Designing a nanobody against a DUF4258 protein

Our target is a DUF4258 domain-containing protein from a Campylobacterota bacterium, and the sequence may cover just one domain. The site combines helical residues, strand edges and nearby loops.

Here is the target: MIKFTRHSLERMNNRGISKEMIMLTIQYGENIKDKIILNCKIIKNILTKVNVEMKSKLLKLLDKGGITVVMADDASIITVYNCNR

And here is our starting nanobody: QVQLVESGGGLVQPGGSLRLSCAASGFTISIRYMGWFRQDPGKEREFVAALNGILGITAYADSVKGRFTISRDNAKNTLYLQMNNPKPEDTAVYYCARLRSGIYMAPAGDADYWGQGTQVTVSS

Predicted complex (target, then binder):
């Protein structure tokens, strides 16, 4: 089960990042060290490979510039931040 | 240091079963994308199965669907491949891998770490 730290909840609120956006990032992002990255390049690369419903969700995330999720070893989310547009 | 050590390979009869294990060290598999690949000599590594360790989502190559099951034991930090009803064409060296992305049917180039492999031979 995914857990959110107090720090990650504050970052989500301050940056307009929803739990849905985090789930999309974990599902489709790239895992590098302790980060999962779903940036604009990665989103664009997968848009042609998903169904219409998922494409719509990814396009909304693309408009926000994508996100990066930082995770601890126990699957808790330490922090989140927007990628560059 | 990241290390993946496969075990459990060997000779199996068609229609039998075999379970492969992959002991991971240097990282926690419950927050990673993991996969199994296989290779015949002189060929490229072929995708077999993947597990998104965070979401519990699995994916399989069409050739093994319904016969093979990927799973894990987070307490042992170990990935498994249960091989039921193996066929002679399943004969290969099987590799455990850590993957960069959670996208289905990951190509071999998506892996950042590989085990050394374990031989599975299905008698003809």
């Amino acid at each position: 089960m995914i857990k959110f730290t107090r720090h990650s909840l504050e970052r989500m609120n301050n940056r307009g990042i929803s739990k849905e956006m985090i789930m999309l990032t974990i599902q489709y992002g790239e895992n590098i060290k302790d980060k999962i990255i779903l940036n604009c390049k990665i989103i664009k690369n997968i848009l042609t490979k998903v169904n219409v419903e998922m494409k719509s969700k990814l396009l909304k995330l693309l408009d926000k510039g994508g996100i990066t999720v930082v995770m601890a070893d126990d699957a808790s989310i330490i922090t989140v931040y927007n990628c560059n547009r | 240091q990241v290390q993946l050590v496969e075990s459990g390979g060997g000779l199996v009869q068609p229609g039998g079963s075999l379970r492969l294990s992959c002991a991971a060290s240097g990282f926690t598999i419950s927050i990673r994308y993991m996969g199994w690949f296989r290779q015949d000599p002189g060929k490229e590594r072929e995708f077999v199965a993947a597990l998104n360790g965070i979401l519990g989502i699995t994916a399989y190559a069409d050739s093994v669907k319904g016969r093979f099951t990927i799973s894990r034991d987070n307490a042992k930090n170990t990935l498994y491949l249960q091989m039921n009803n193996p066929k002679p064409e399943d004969t290969a060296v099987y590799y455990c891998a850590r993957l960069r992305s959670g996208i289905y049917m990951a190509p071999a180039g998506d892996a950042d770490y590989w085990g050394q492999g374990t031989q599975v031979t299905v008698s003809s």

We number each chain sequentially, without an antibody numbering scheme. The structures and binding effects, however plausible, are computed rather than measured. Each variant is built on the best design so far, which we call the baseline.

1. We begin in the binder's CDR1 with R32H. Arg32 hydrogen-bonds to the target's Asn31 and Lys33 backbone, and rests against both residues. With R32H in place, predicted binding is about the same as for the baseline. Histidine keeps both hydrogen bonds and loses only the packing on Lys33, so arginine's length seems dispensable. We keep the baseline.

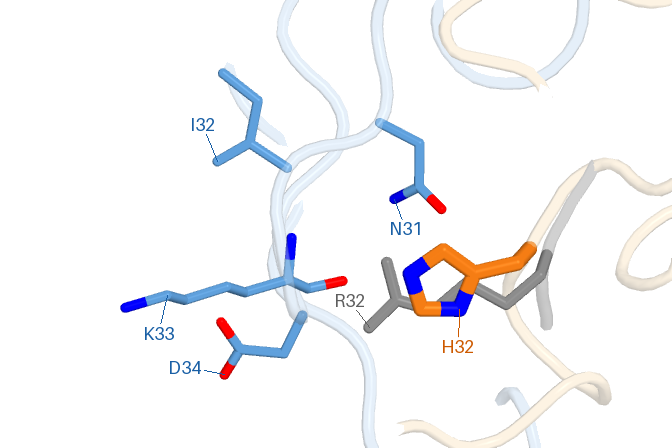
R32H near the target's Asn31 and Lys33, with the old side chain gray, the new one orange and target residues blue. These views use one predicted model apiece and draw its polar contacts as dashes; the text goes by what most predictions agree on, which may be fewer bonds.

2. Next comes G102P in CDR3, where glycine only grazes the target's Gln27 and Gly29. Here's what G102P does: it raises predicted affinity. Proline packs against the target's Gln27 and Tyr28, probably supplying surface that glycine lacks, and it may also stiffen the loop. This becomes the baseline.

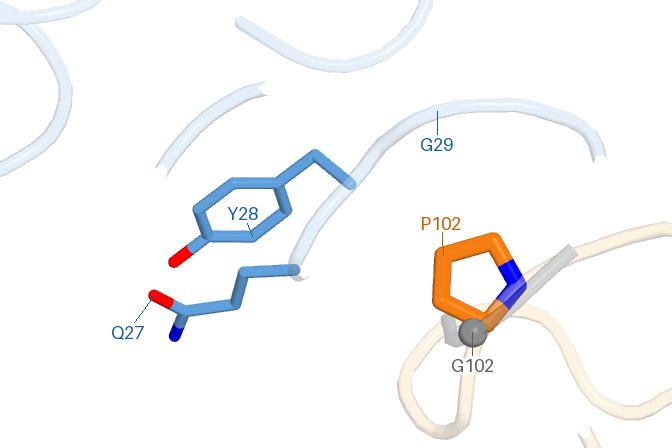
G102P beside the target's Gln27, Tyr28 and Gly29.

3. Now we pair L55G with Y104R. In CDR2, Leu55 lies against the target's Met23, Ile26 and Gln27, while CDR3's Tyr104 meets its Tyr28. Relative to the baseline, the pair makes a much poorer predicted binder. No reliable complex emerges. Both mutations remove nonpolar surface facing a target helix, but we can't apportion the blame here, and we keep neither.

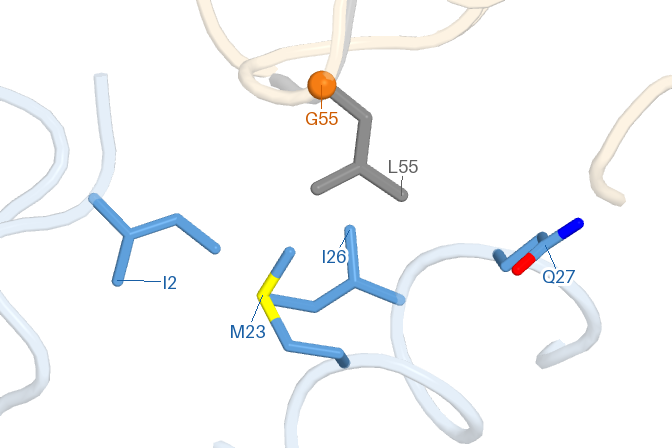
L55G laid onto the baseline's pose, by the target's Met23, Ile26 and Gln27.

4. Consider Y33G in CDR1. Tyr33 hydrogen-bonds to the target's backbone at Ile26 and Gly29, and lies over its Gly29 and Asn31. With Y33G in place, predicted binding is far weaker. The model can't place the binder with confidence, presumably because glycine offers neither the ring nor the hydroxyl. Tyrosine stays.

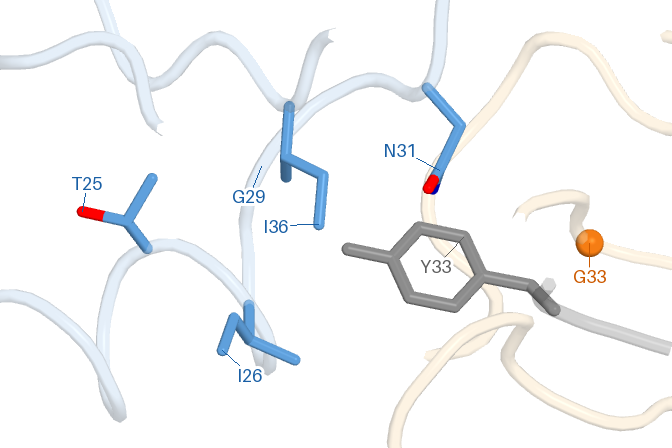
Y33G near the target's Ile26, Gly29 and Asn31.

5. Still in CDR1, we try T28D, where threonine just brushes the target's Asp73. Here's its effect: it lowers predicted affinity. Aspartate also hardly reaches Asp73, though the like charges may repel. Elsewhere, the binder's Tyr104 and Met105 gain contacts while its Ile31 and Pro102 each lose one, so the cause is uncertain. We keep threonine.

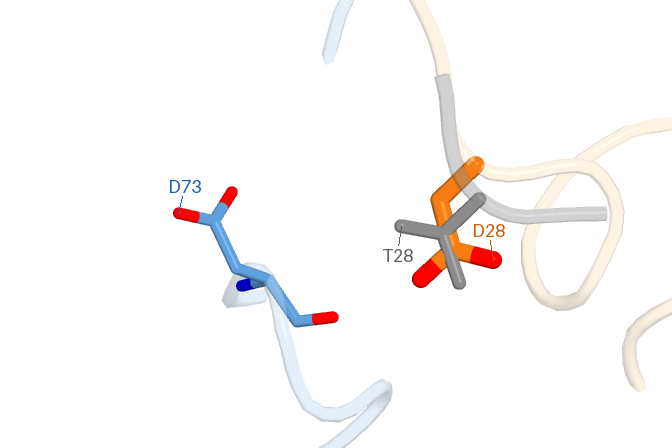
T28D beside the target's Asp73.

6. With I31A, we shorten a CDR1 side chain that touches the target's Asp73 and Ala75. Relative to the baseline, I31A makes a better predicted binder. Alanine retains only the Ala75 contact. Perhaps a branched, greasy side chain sits awkwardly beside the charged Asp73, though the contacts alone don't explain the gain. We carry I31A forward.

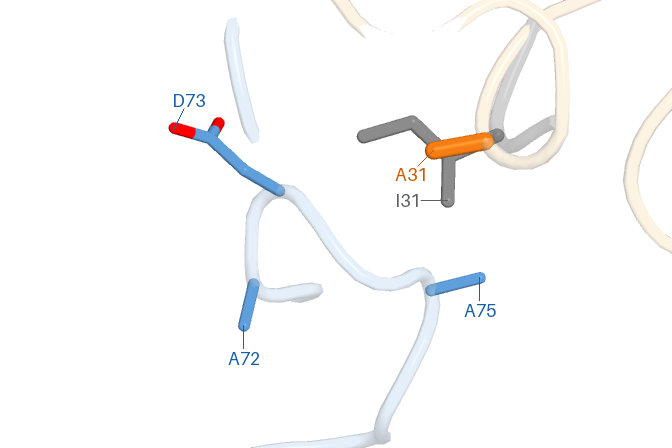
I31A near the target's Asp73 and Ala75.

7. Now take A31Y with R32Y. Ala31 touches the target's Ala75, and Arg32 hydrogen-bonds to its Asn31 and Lys33 backbone. With both tyrosines in place, predicted binding is far weaker. There is no dependable pose to inspect. Two rigid rings may crowd this spot, but either could be responsible, and we drop both.

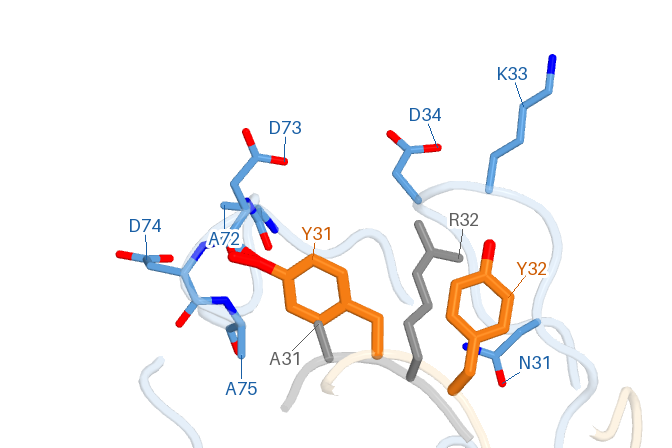
A31Y and R32Y near the target's Asn31, Lys33, Asp73 and Ala75.

8. We next combine N52S and S101Y. CDR2's Asn52 hydrogen-bonds to the target's Ile26 backbone, and CDR3's Ser101 skims its Glu30. Here's what the pair does: it sharply lowers predicted affinity. Tyr101 packs against and hydrogen-bonds to Glu30, while Ser52 makes a backbone hydrogen bond with Gln27 instead of Ile26. The whole binder shifts, trading away contacts with the target's Lys33 and Ala75, among others. The new arrangement apparently fits less well, so the baseline stands.

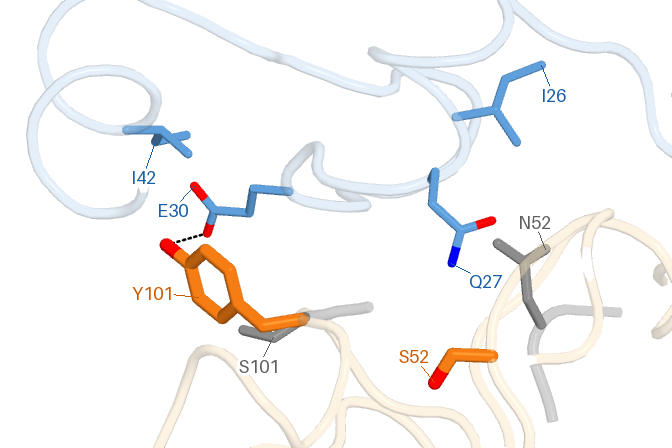
N52S and S101Y by the target's Ile26, Gln27 and Glu30.

9. Here we make L55G alone, removing the leucine that covers the target's Met23, Ile26 and Gln27. Relative to the baseline, it makes a far poorer predicted binder. No trustworthy pose remains. This mutation suffices without Y104R, which suggests that the leucine is a hydrophobic anchor. We retain it.

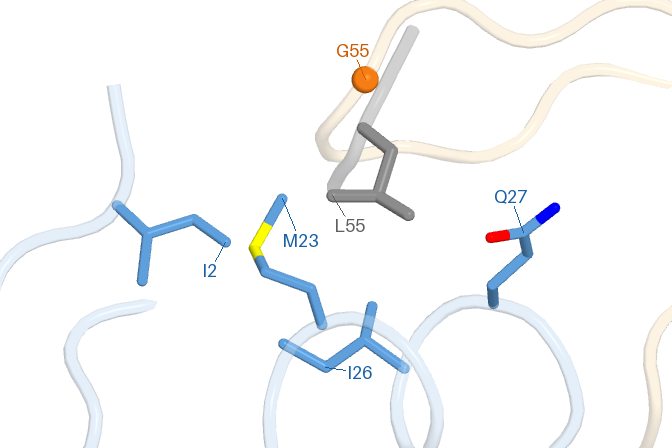
L55G laid onto the baseline's pose, facing the target's Ile2, Met23, Ile26 and Gln27.

10. Back in CDR1, we try R32L and Y33L. Between them, Arg32 and Tyr33 hydrogen-bond to the target's Asn31 and its backbone at Ile26, Gly29 and Lys33. With the two leucines in place, predicted binding is much weaker. The placement becomes unreliable. Leucine side chains can't make those bonds, which is a likely reason, although we can't separate the two mutations. Neither is kept.

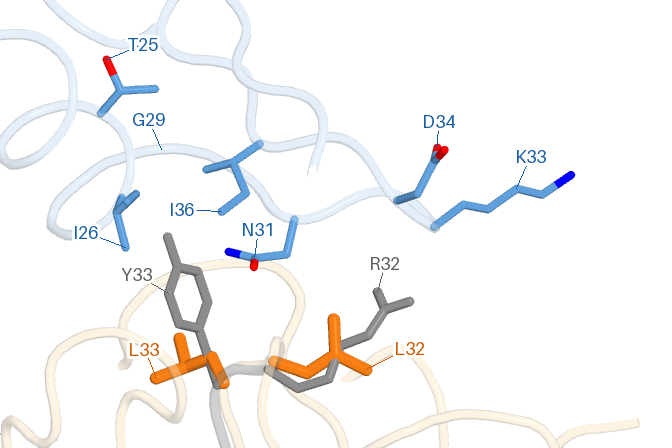
R32L and Y33L near the target's Ile26, Gly29, Asn31 and Lys33.

11. Turn to R100L in CDR3, where Arg100 makes a backbone-to-backbone hydrogen bond with the target's Asn31. Here's what R100L does: it leaves predicted affinity essentially unchanged. Leucine preserves the bond, so the side chain probably contributes little. The baseline stays.

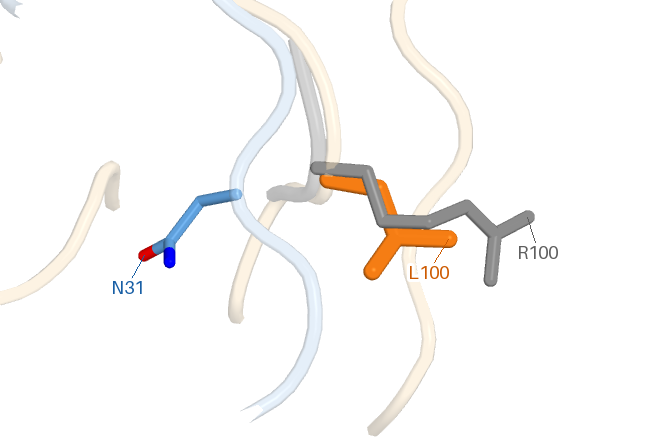
R100L beside the target's Asn31.

12. With L55R, we replace the leucine on the target's Met23, Ile26 and Gln27 with a long, charged residue. Relative to the baseline, this makes a much poorer predicted binder. The model finds no convincing arrangement. A charge is probably costly to bury on this largely nonpolar patch, and we keep leucine.

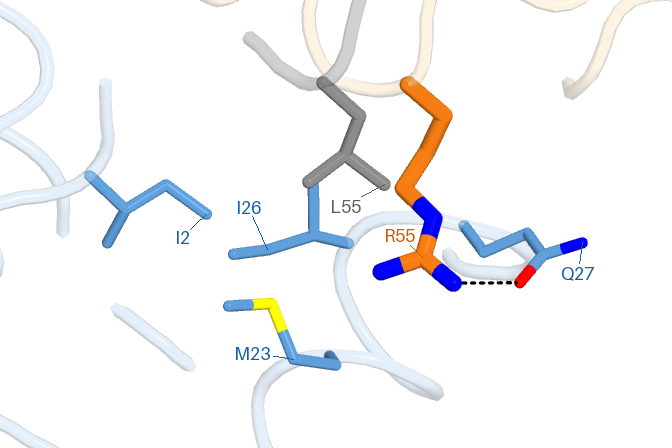
L55R facing the target's Met23, Ile26 and Gln27.

13. Next are A31E and L55D. Ala31 meets the target's Ala75, and Leu55 its Met23, Ile26 and Gln27. With both acids in place, predicted binding is far weaker. The pose is too uncertain to read. Aspartate may suit the nonpolar patch badly, and glutamate may repel the target's Asp73, but neither is tested alone. We discard both.

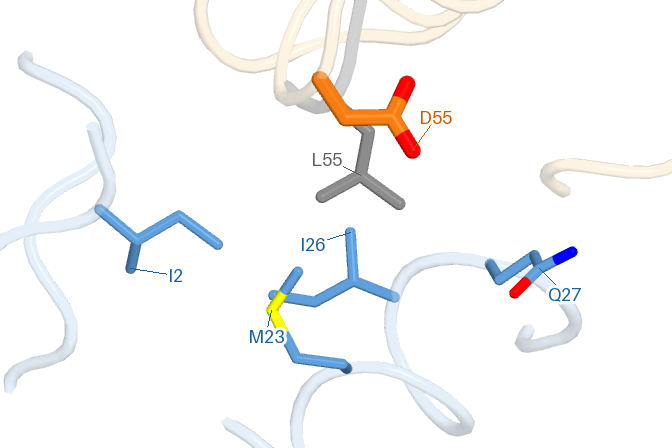
L55D laid onto the baseline's pose, by the target's Met23, Ile26 and Gln27.

14. Now we swap isomers in CDR2, with I54L and L55I. Ile54 contacts the target's Ile2, Ile26 and Met71, while Leu55 covers its Met23, Ile26 and Gln27. Here's what the swap does: it lowers predicted affinity. Leu54 exchanges Ile2 for Ala75, and Ile55 adds Ile2 to the leucine's partners. The patch remains covered, so the loss may reflect a subtler mismatch of shape. We keep the original pair.

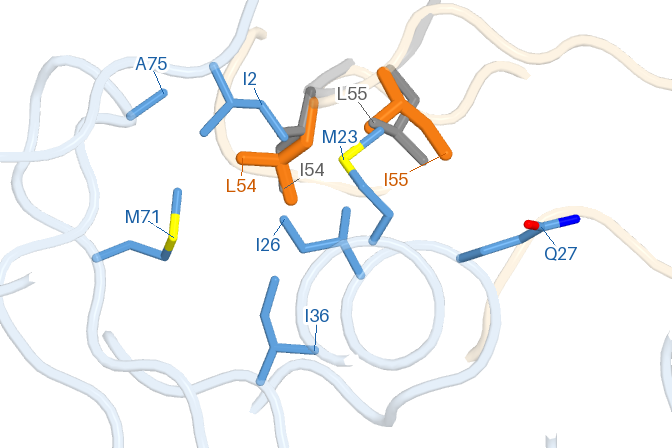
I54L and L55I among the target's Ile2, Met23, Ile26, Met71 and Ala75.

15. Consider A31R together with R32H. Ala31 touches the target's Ala75, while Arg32 bonds to its Asn31 and Lys33 backbone. Relative to the baseline, the pair makes a far better predicted binder. Arg31 hydrogen-bonds to the target's Asn31 and to its backbone at Lys33, Met71 and Ala72, and packs against Met71, Asp73 and Ala75. His32 now only grazes Asn31. Since R32H was neutral earlier, arginine's network is the likely source of the gain, but histidine may help by making room. Both mutations enter the baseline.

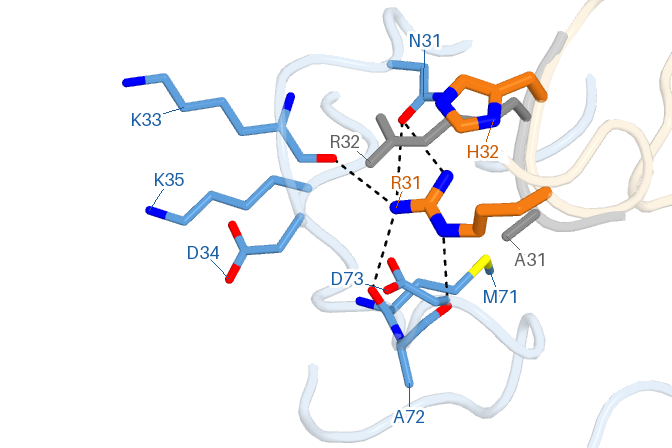
A31R and R32H near the target's Asn31, Lys33, Met71, Ala72 and Asp73.

16. We revisit the binder's Arg100, whose backbone bonds to that of the target's Asn31, with R100N. With asparagine in place, predicted binding is about the same. That bond survives, again suggesting tolerance for different side chains, although the binder's Arg31 loses its bond to the target's Lys33. We leave the baseline as it is.

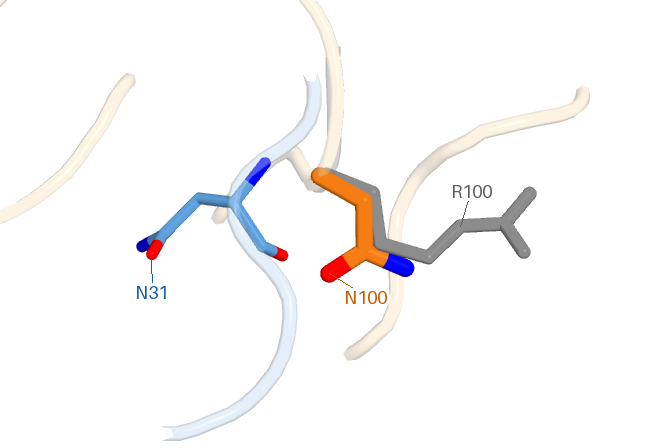
R100N beside the target's Asn31.

17. Now R31K, at the arginine that links the target's Asn31, Lys33, Met71 and Ala72. Here's what R31K does: it greatly lowers predicted affinity. Lysine gains a salt bridge to the target's Asp73, but of the original hydrogen bonds it keeps only the one to Ala72. The binder's Ile54 also trades the target's Ile2 for Ile36. Charge alone seems insufficient, probably because arginine's flat guanidinium group can serve several acceptors at once. Arginine stays.

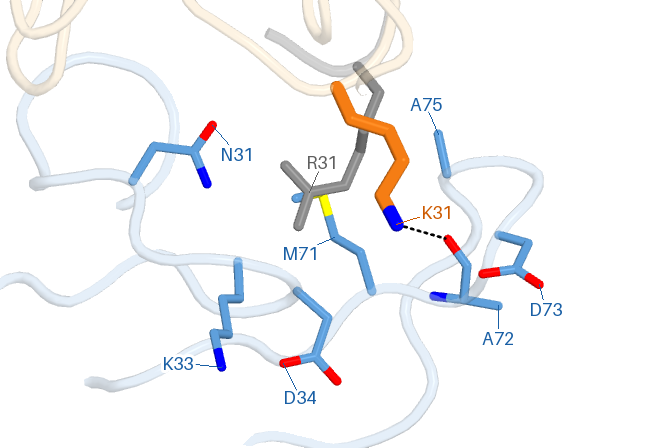
R31K among the target's Asn31, Lys33, Met71, Ala72 and Asp73.

Our best design is therefore variant 15, which carries I31R, R32H and G102P relative to the start. It is predicted to bind far better than the starting nanobody, with a confidently modelled interface.

Here is its sequence: QVQLVESGGGLVQPGGSLRLSCAASGFTISRHYMGWFRQDPGKEREFVAALNGILGITAYADSVKGRFTISRDNAKNTLYLQMNNPKPEDTAVYYCARLRSPIYMAPAGDADYWGQGTQVTVSS

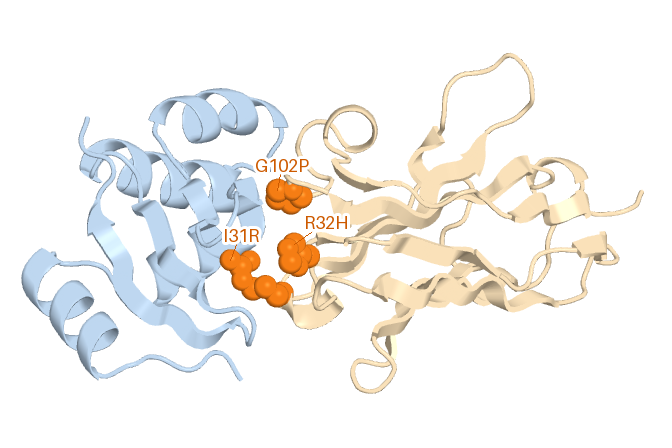
The final complex, with the target pale blue, the binder pale orange and side chains that differ from the start as orange spheres.

So what does this target want? In CDR1, the predictions favor hydrogen bonds to its exposed backbone: arginine at 31, accompanied by histidine at 32, and tyrosine at 33. In CDR2, they favor Ile54 and Leu55 on the nonpolar patch around the target's Ile26, with Asn52 bonding to the backbone there. In CDR3, they favor proline at 102, which joins Tyr104 against the target's Tyr28, while position 100 works through its backbone and accepts varied side chains.

The predictions argue against glycine at binder positions 33 or 55, a charge at 55, aspartate at 28, and lysine as a stand-in for Arg31. Even the isomer swap at 54 and 55 carries a predicted cost, so shape seems to matter alongside chemistry.